Scientist: How does a binder grip a largely helical surface where exposed hydrophobic side chains lie among acids, amides and arginines? The target is an Activator of Hsp90 ATPase homologue 1/2-like C-terminal domain-containing protein, and the binder is a nanobody, both numbered sequentially.

Target: MKGVRMASGKDLQVSTFGYISRCPVQVYEAIADPRQLERYFATGGVSGRLETGSTVYWDFVDFPGAFPVQVVSATQAEHIELRWGQANELRSVNFEFEPFRNFTRTKLTITEGSWPLTPAGAQEALGSQMGWTGMLSALKAWLEYGVNLRDGFYKQ

Starting nanobody: QVQLQESGGGLVQAGGSLRLTCALSERLDGGVFLGWFRQPPGKEREFVASLYDDGDYIHYTDSVKGRFTISRDNAENTLYLQMNSLKTEDTAVYYCAALDLDETIGLDDEFYWGQGTQVTVSS

Colleague: It must cover the greasy patches without stranding the polar groups between them. Every structure and binding outcome here is computed, not measured. We compare each step with the template, the best design so far.

Scientist: Do Phe33Gly, Gly106Val and Phe111Met together help, hurt or make no difference?

Colleague: They are predicted to hurt. In the template, Phe33 in CDR1 and Phe111 in CDR3 rest against target Val25, while Gly106 in CDR3 hydrogen-bonds backbone to backbone with target Leu143. The variant has no reliable pose. Lost hydrophobic cover or a crowded backbone could be responsible.

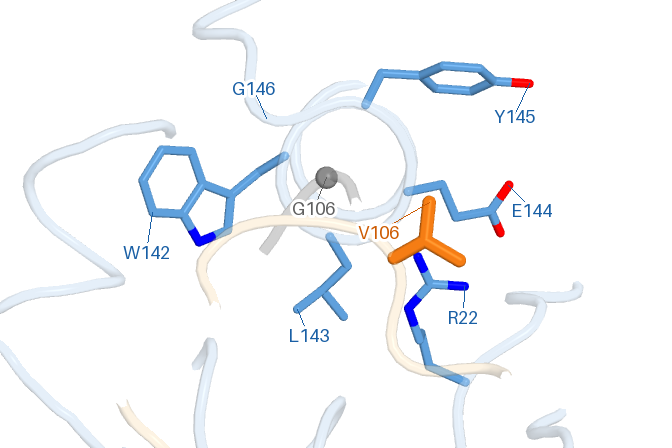
Gly106Val overlaid on the template pose near target Trp142 and Leu143, with the old side chain gray, the new orange and target residues blue. In every panel, a dashed line is a polar contact in that particular model; a bond that most other predictions lack is treated as absent in the text.

Scientist: Are Tyr52Ser, Asp53Thr and His59Arg, all in CDR2, an improvement or a regression?

Colleague: A predicted regression, with no dependable placement. Template Tyr52 grazes the target's charged Glu29, Asp33, Arg35 and Arg49, Asp53 has no consistent partner, and His59 lies against target Gln76. No single substitution can be blamed.

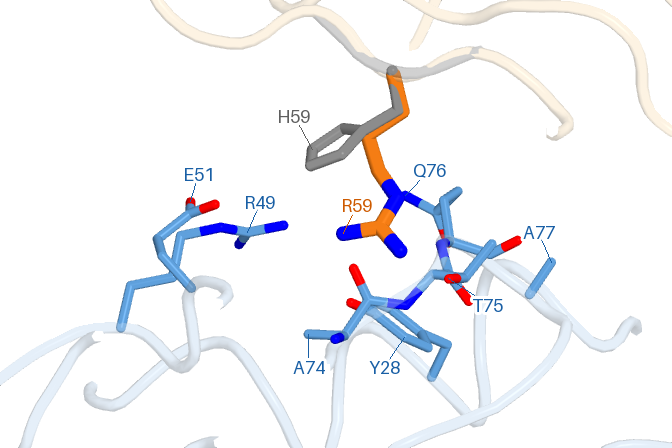
His59Arg overlaid on the template pose near target Arg49, Glu51 and Gln76.

Scientist: What does Leu101Tyr do to the bound state?

Colleague: The models destabilise it. Leu101 in CDR3 fits against target Gln26 and Glu29, whereas the tyrosine variant finds no convincing pose. A long, rigid ring may not fit there.

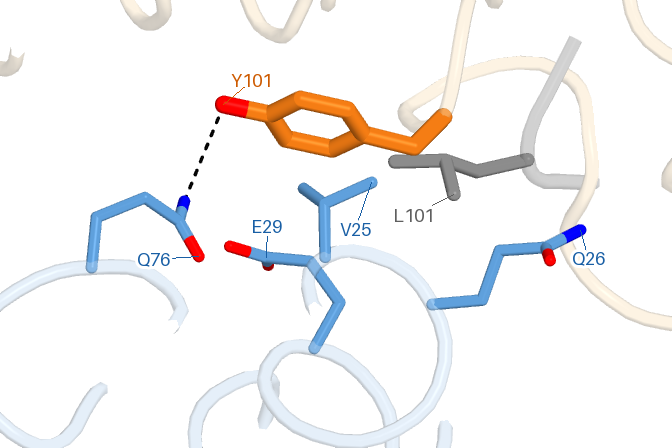
Leu101Tyr with target Val25, Gln26 and Glu29.

Scientist: How do Tyr57Val, Leu101Ile and Leu107Pro change affinity?

Colleague: Predicted affinity is about unchanged, so the template stays. CDR2 position 57 loses target Arg49, and Ile101 only brushes Glu29 and Arg35. In CDR3, Pro107 trades a backbone hydrogen bond to target Arg22 for packing against Trp142 and Gly146. The binder's Leu99 contact and Gly106 hydrogen bond also go, so the new packing may be compensating.

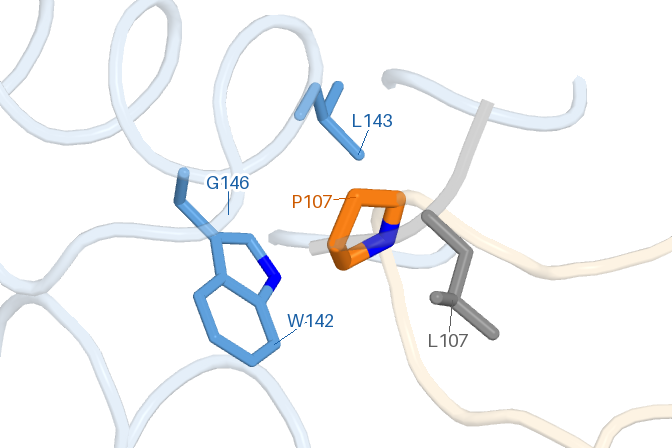
Leu107Pro near target Trp142, Leu143 and Gly146, with the old binder overlaid on the new pose.

Scientist: How would you rate Leu99His?

Colleague: It hurts in the prediction. Leu99 in CDR3 leans on target Gln26, and with histidine the pose becomes uncertain. A flat, polar ring may suit this spot less than a flexible hydrocarbon.

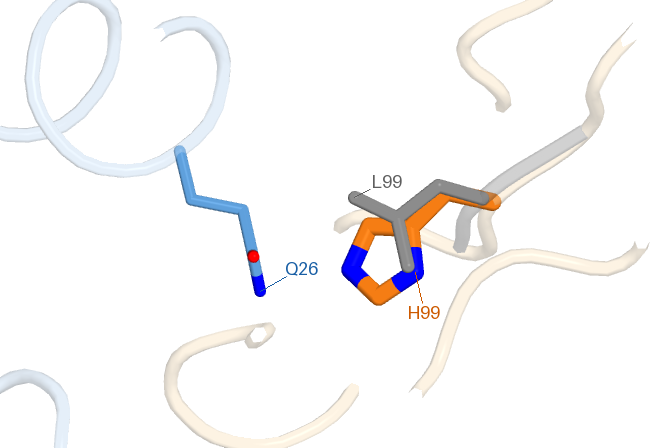
Leu99His overlaid on the template pose beside target Gln26.

Scientist: Do Ser50Leu, His59Glu and Gly106Leu improve on the template or fall behind it?

Colleague: They fall behind in the models, which cannot place the variant confidently. Ser50 in CDR2 skims target Gln76, His59 rests against it, and Gly106 bonds to Leu143. Added bulk and added charge arrive together, so the cause is unresolved.

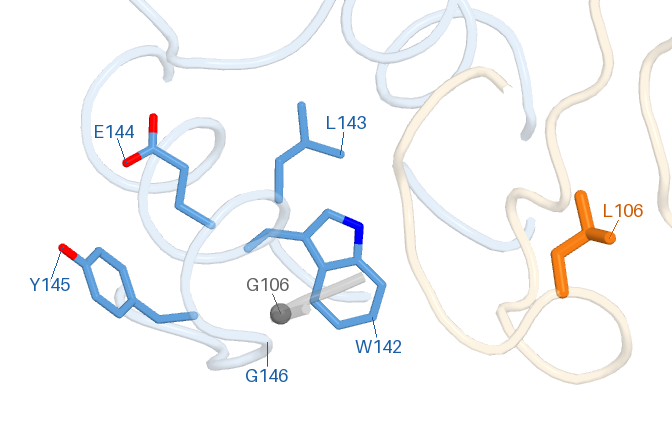
Gly106Leu overlaid on the template pose near target Trp142, Leu143 and Glu144.

Scientist: How does Gly106Phe alone affect the bound state?

Colleague: It is predicted to destabilise it, leaving no trustworthy pose. Glycine probably permits the close approach or loop shape behind the backbone bond to target Leu143. That would also fit the valine and leucine variants, although only this step isolates the position.

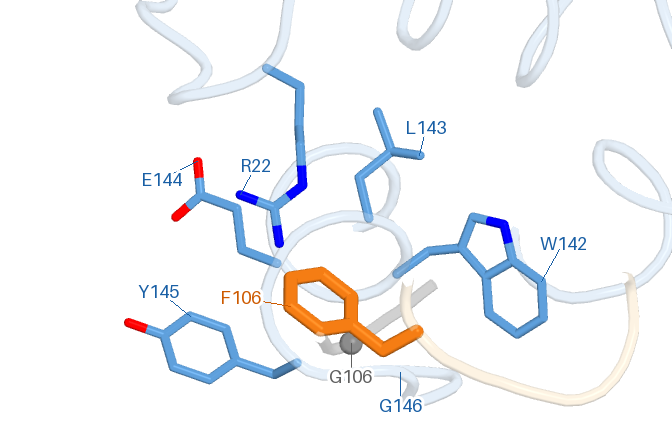
Gly106Phe overlaid on the template pose near target Arg22, Trp142 and Leu143.

Scientist: What happens to affinity with Tyr52Asp?

Colleague: Predicted affinity falls, and no clear pose emerges. Tyrosine's light contacts include the target's acidic Glu29 and Asp33 as well as its arginines. Aspartate may be repelled by those acids, and it offers little nonpolar surface.

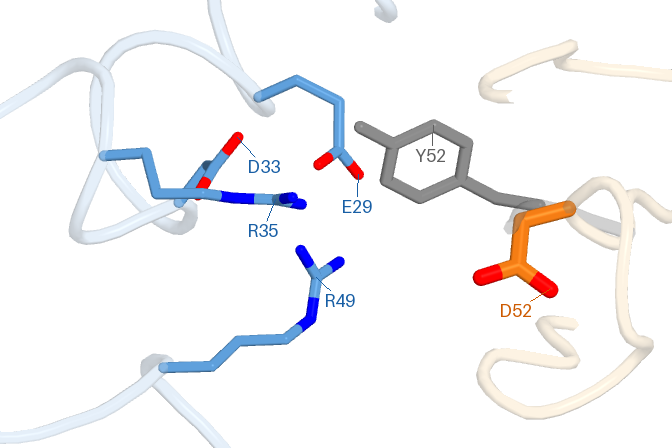
Tyr52Asp overlaid on the template pose near target Glu29, Asp33, Arg35 and Arg49.

Scientist: Are Asp54Arg, Leu107Pro and Glu110Asp helpful, harmful or neutral?

Colleague: Roughly neutral as modelled, and not carried forward. Position 54 in CDR2 and position 110 in CDR3 lack steady partners before and after. Pro107 meets target Tyr145, Gly106 takes over the backbone bond to target Arg22, and Leu101 reaches target Val25. CDR3 seems able to rearrange around proline.

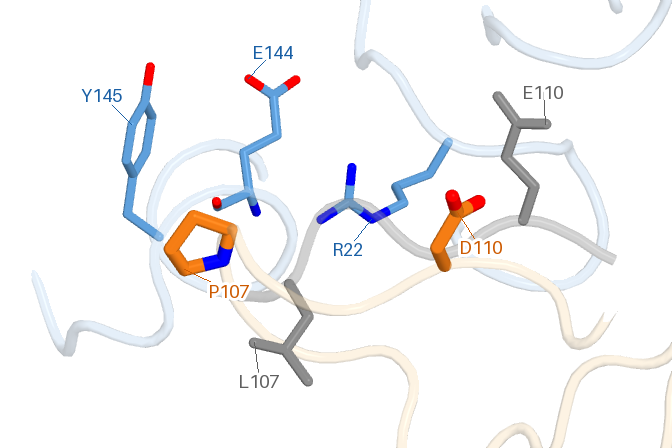
Leu107Pro and Glu110Asp with target Arg22, Glu144 and Tyr145.

Scientist: Is Tyr52Leu an improvement or a regression?

Colleague: A large predicted improvement, and it becomes the template. Leucine only skims target Glu29 and Arg49, dropping tyrosine's light contacts with Asp33 and Arg35. The gains appear elsewhere: framework Phe37 reaches target Val25, and His59 hydrogen-bonds to target Glu51. Perhaps a smaller side chain that is still hydrophobic lets its neighbours seat better.

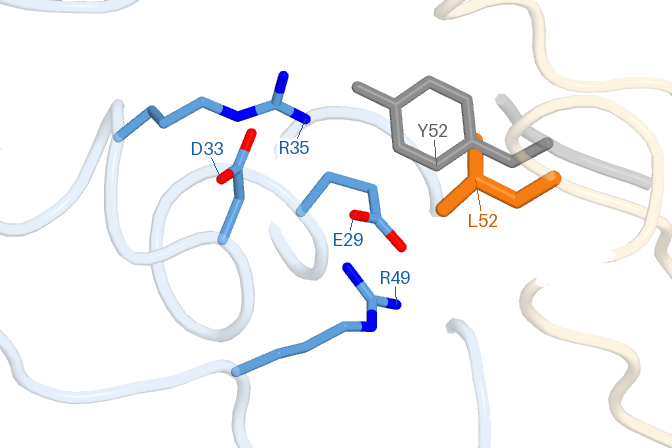
Tyr52Leu with target Glu29, Asp33, Arg35 and Arg49.

Scientist: What is the impact of Leu52Ile on the bound state?

Colleague: It is essentially unaltered in the models, so leucine stays. Isoleucine makes the same glancing contacts with target Glu29 and Arg49, suggesting that size and hydrophobicity matter more than branching.

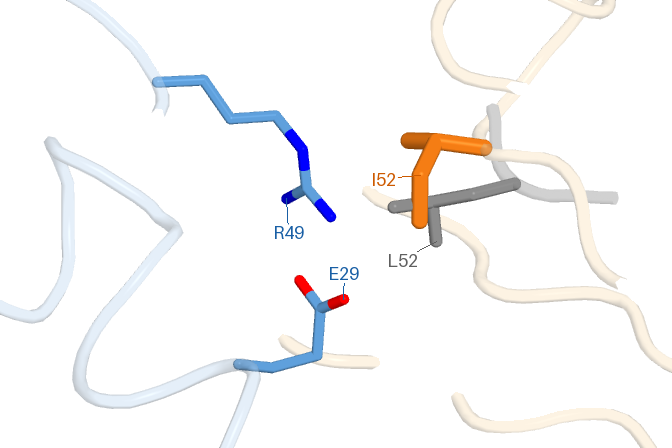
Leu52Ile with target Glu29 and Arg49.

Scientist: How does Asp102Tyr change affinity?

Colleague: It is predicted to raise it, and joins the template. Asp102 in CDR3 has no lasting partner. Tyrosine hydrogen-bonds to target Asp33 and Arg35 and lies against Arg35 and Gln36. Its reach, broad ring and hydroxyl plausibly suit these long polar side chains. Binder Ile105 also gains packing with Gln36, and His59 with Glu51.

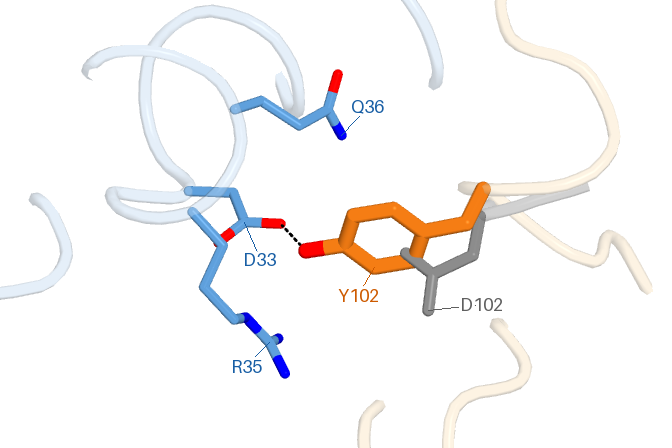
Asp102Tyr with target Asp33, Arg35 and Gln36.

Scientist: Do Leu52Trp, His59Thr and Leu99Asn help or hurt?

Colleague: They are predicted to hurt greatly, with no credible pose. Tryptophan adds bulk near target Glu29 and Arg49, threonine replaces the histidine engaging Glu51 and Gln76, and asparagine replaces hydrocarbon against Gln26. Any or all could contribute.

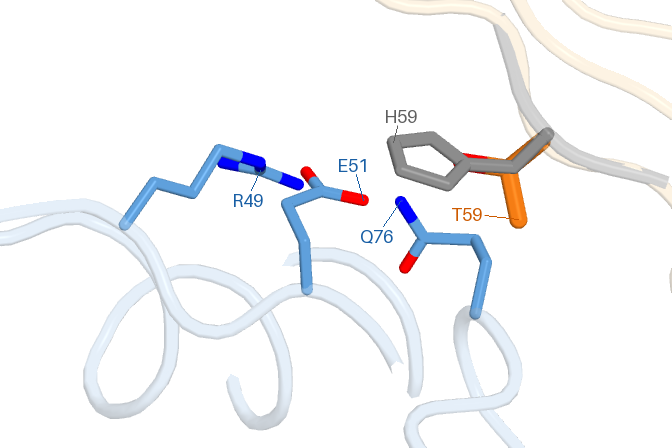
His59Thr overlaid on the template pose near target Arg49, Glu51 and Gln76.

Scientist: Is Leu52Phe a gain or a loss against the template?

Colleague: A predicted loss. The ring brushes target Glu29 and Arg35 instead of Glu29 and Arg49, and His59 loses its packing with Glu51. Since phenylalanine has no hydroxyl, aromatic bulk itself may be what makes tyrosine less suitable here too.

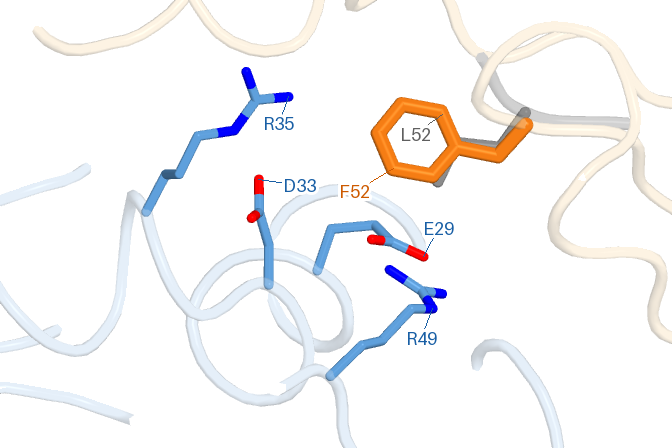
Leu52Phe with target Glu29, Asp33, Arg35 and Arg49.

Scientist: How does Thr104Ser affect the bound state?

Colleague: Its computed stability is about the same, so the template stands. Thr104 in CDR3 hydrogen-bonds to target Gln26, while serine just grazes Arg22, Gln26 and Leu143. Framework Arg45 and Phe47 gain contacts with target Asn102 and Phe103 respectively, while Trp113 loses Phe103 and His59 loses packing with Glu51. These shifts may cancel.

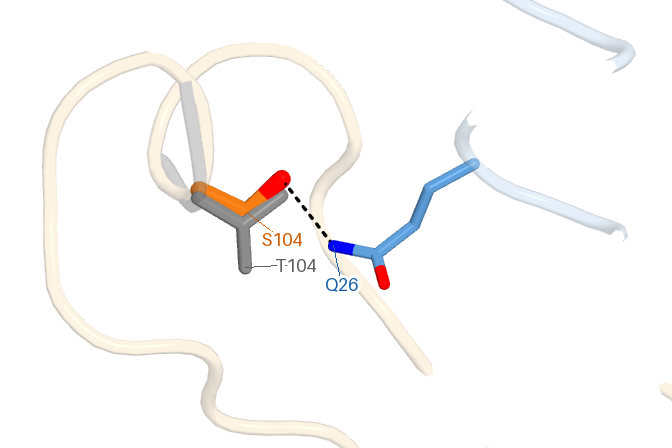
Thr104Ser beside target Gln26.

Scientist: What do Phe33Leu, Asp54Arg and Thr104Ser together do to affinity?

Colleague: They raise predicted affinity and are carried forward. Leu33 keeps target Val25 but releases Gln76. Arg54 forms a salt bridge to target Glu29, where aspartate had no steady partner, though it sits near the like-charged Arg49. Ser104 gives up the hydrogen bond to Gln26.

The pose shifts, bringing binder Leu52 onto Gln76, Tyr57 onto Val25 and Phe47 onto Phe103. Framework Phe37 loses Val25 and Phe103, and Glu44 loses its bond to target Asn102. No substitution earns the credit alone: Thr104Ser is neutral by itself, and Asp54Arg makes no salt bridge in its earlier combination.

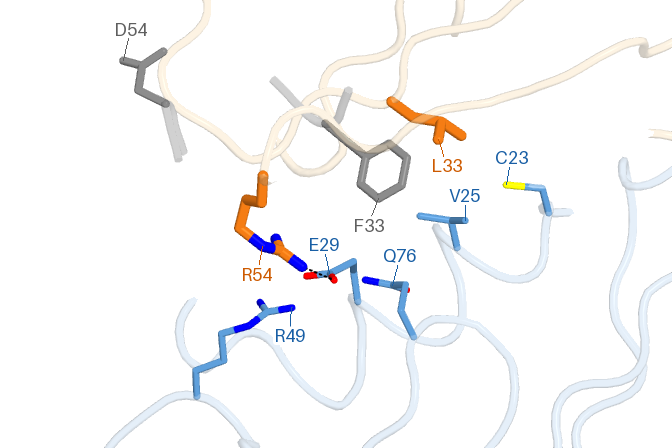
Phe33Leu and Asp54Arg with target Val25, Glu29, Arg49 and Gln76.

Scientist: Where does that leave the design?

Colleague: This variant is the best overall, carrying Phe33Leu, Tyr52Leu, Asp54Arg, Asp102Tyr and Thr104Ser. It has a confidently modelled interface and is predicted to bind far better than the start.

Final nanobody: QVQLQESGGGLVQAGGSLRLTCALSERLDGGVLLGWFRQPPGKEREFVASLLDRGDYIHYTDSVKGRFTISRDNAENTLYLQMNSLKTEDTAVYYCAALDLYESIGLDDEFYWGQGTQVTVSS

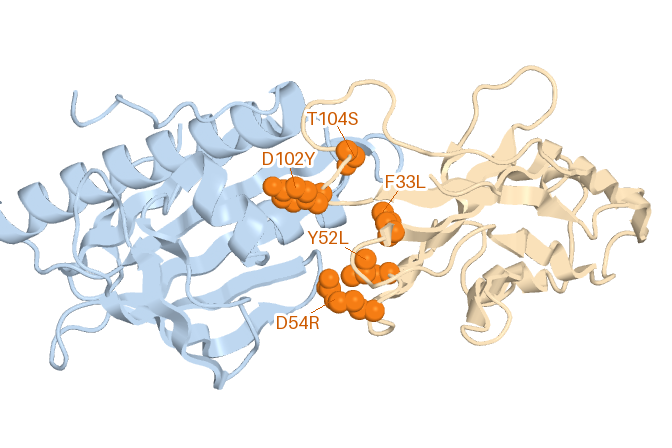
The whole final complex, with the target pale blue, the binder pale orange and side chains differing from the start as orange spheres.

Scientist: So what does this target want from a binder?

Colleague: The predictions favour hydrophobic cover with well-placed polar partners. Binder Leu33, Tyr57 and Leu101 cover target Val25, Leu99 meets Gln26, and Phe47, Tyr57 and His59 gather around target Phe103. Ile105 lies against target Trp142 and Leu143, beside the backbone bonds from Gly106 to Leu143 and Leu107 to Arg22. Binder Arg54 and Glu110 pair with target Glu29 and Arg22 respectively, though neither bridge is tested alone.

The clearest preferences are a medium aliphatic side chain at binder position 52 and tyrosine at 102, which in the final pose lies along target Arg35 and Gln36 and hydrogen-bonds to Arg39. The predictions favour keeping glycine at 106 and avoiding aromatics or aspartate at 52, histidine at 99 and tyrosine at 101.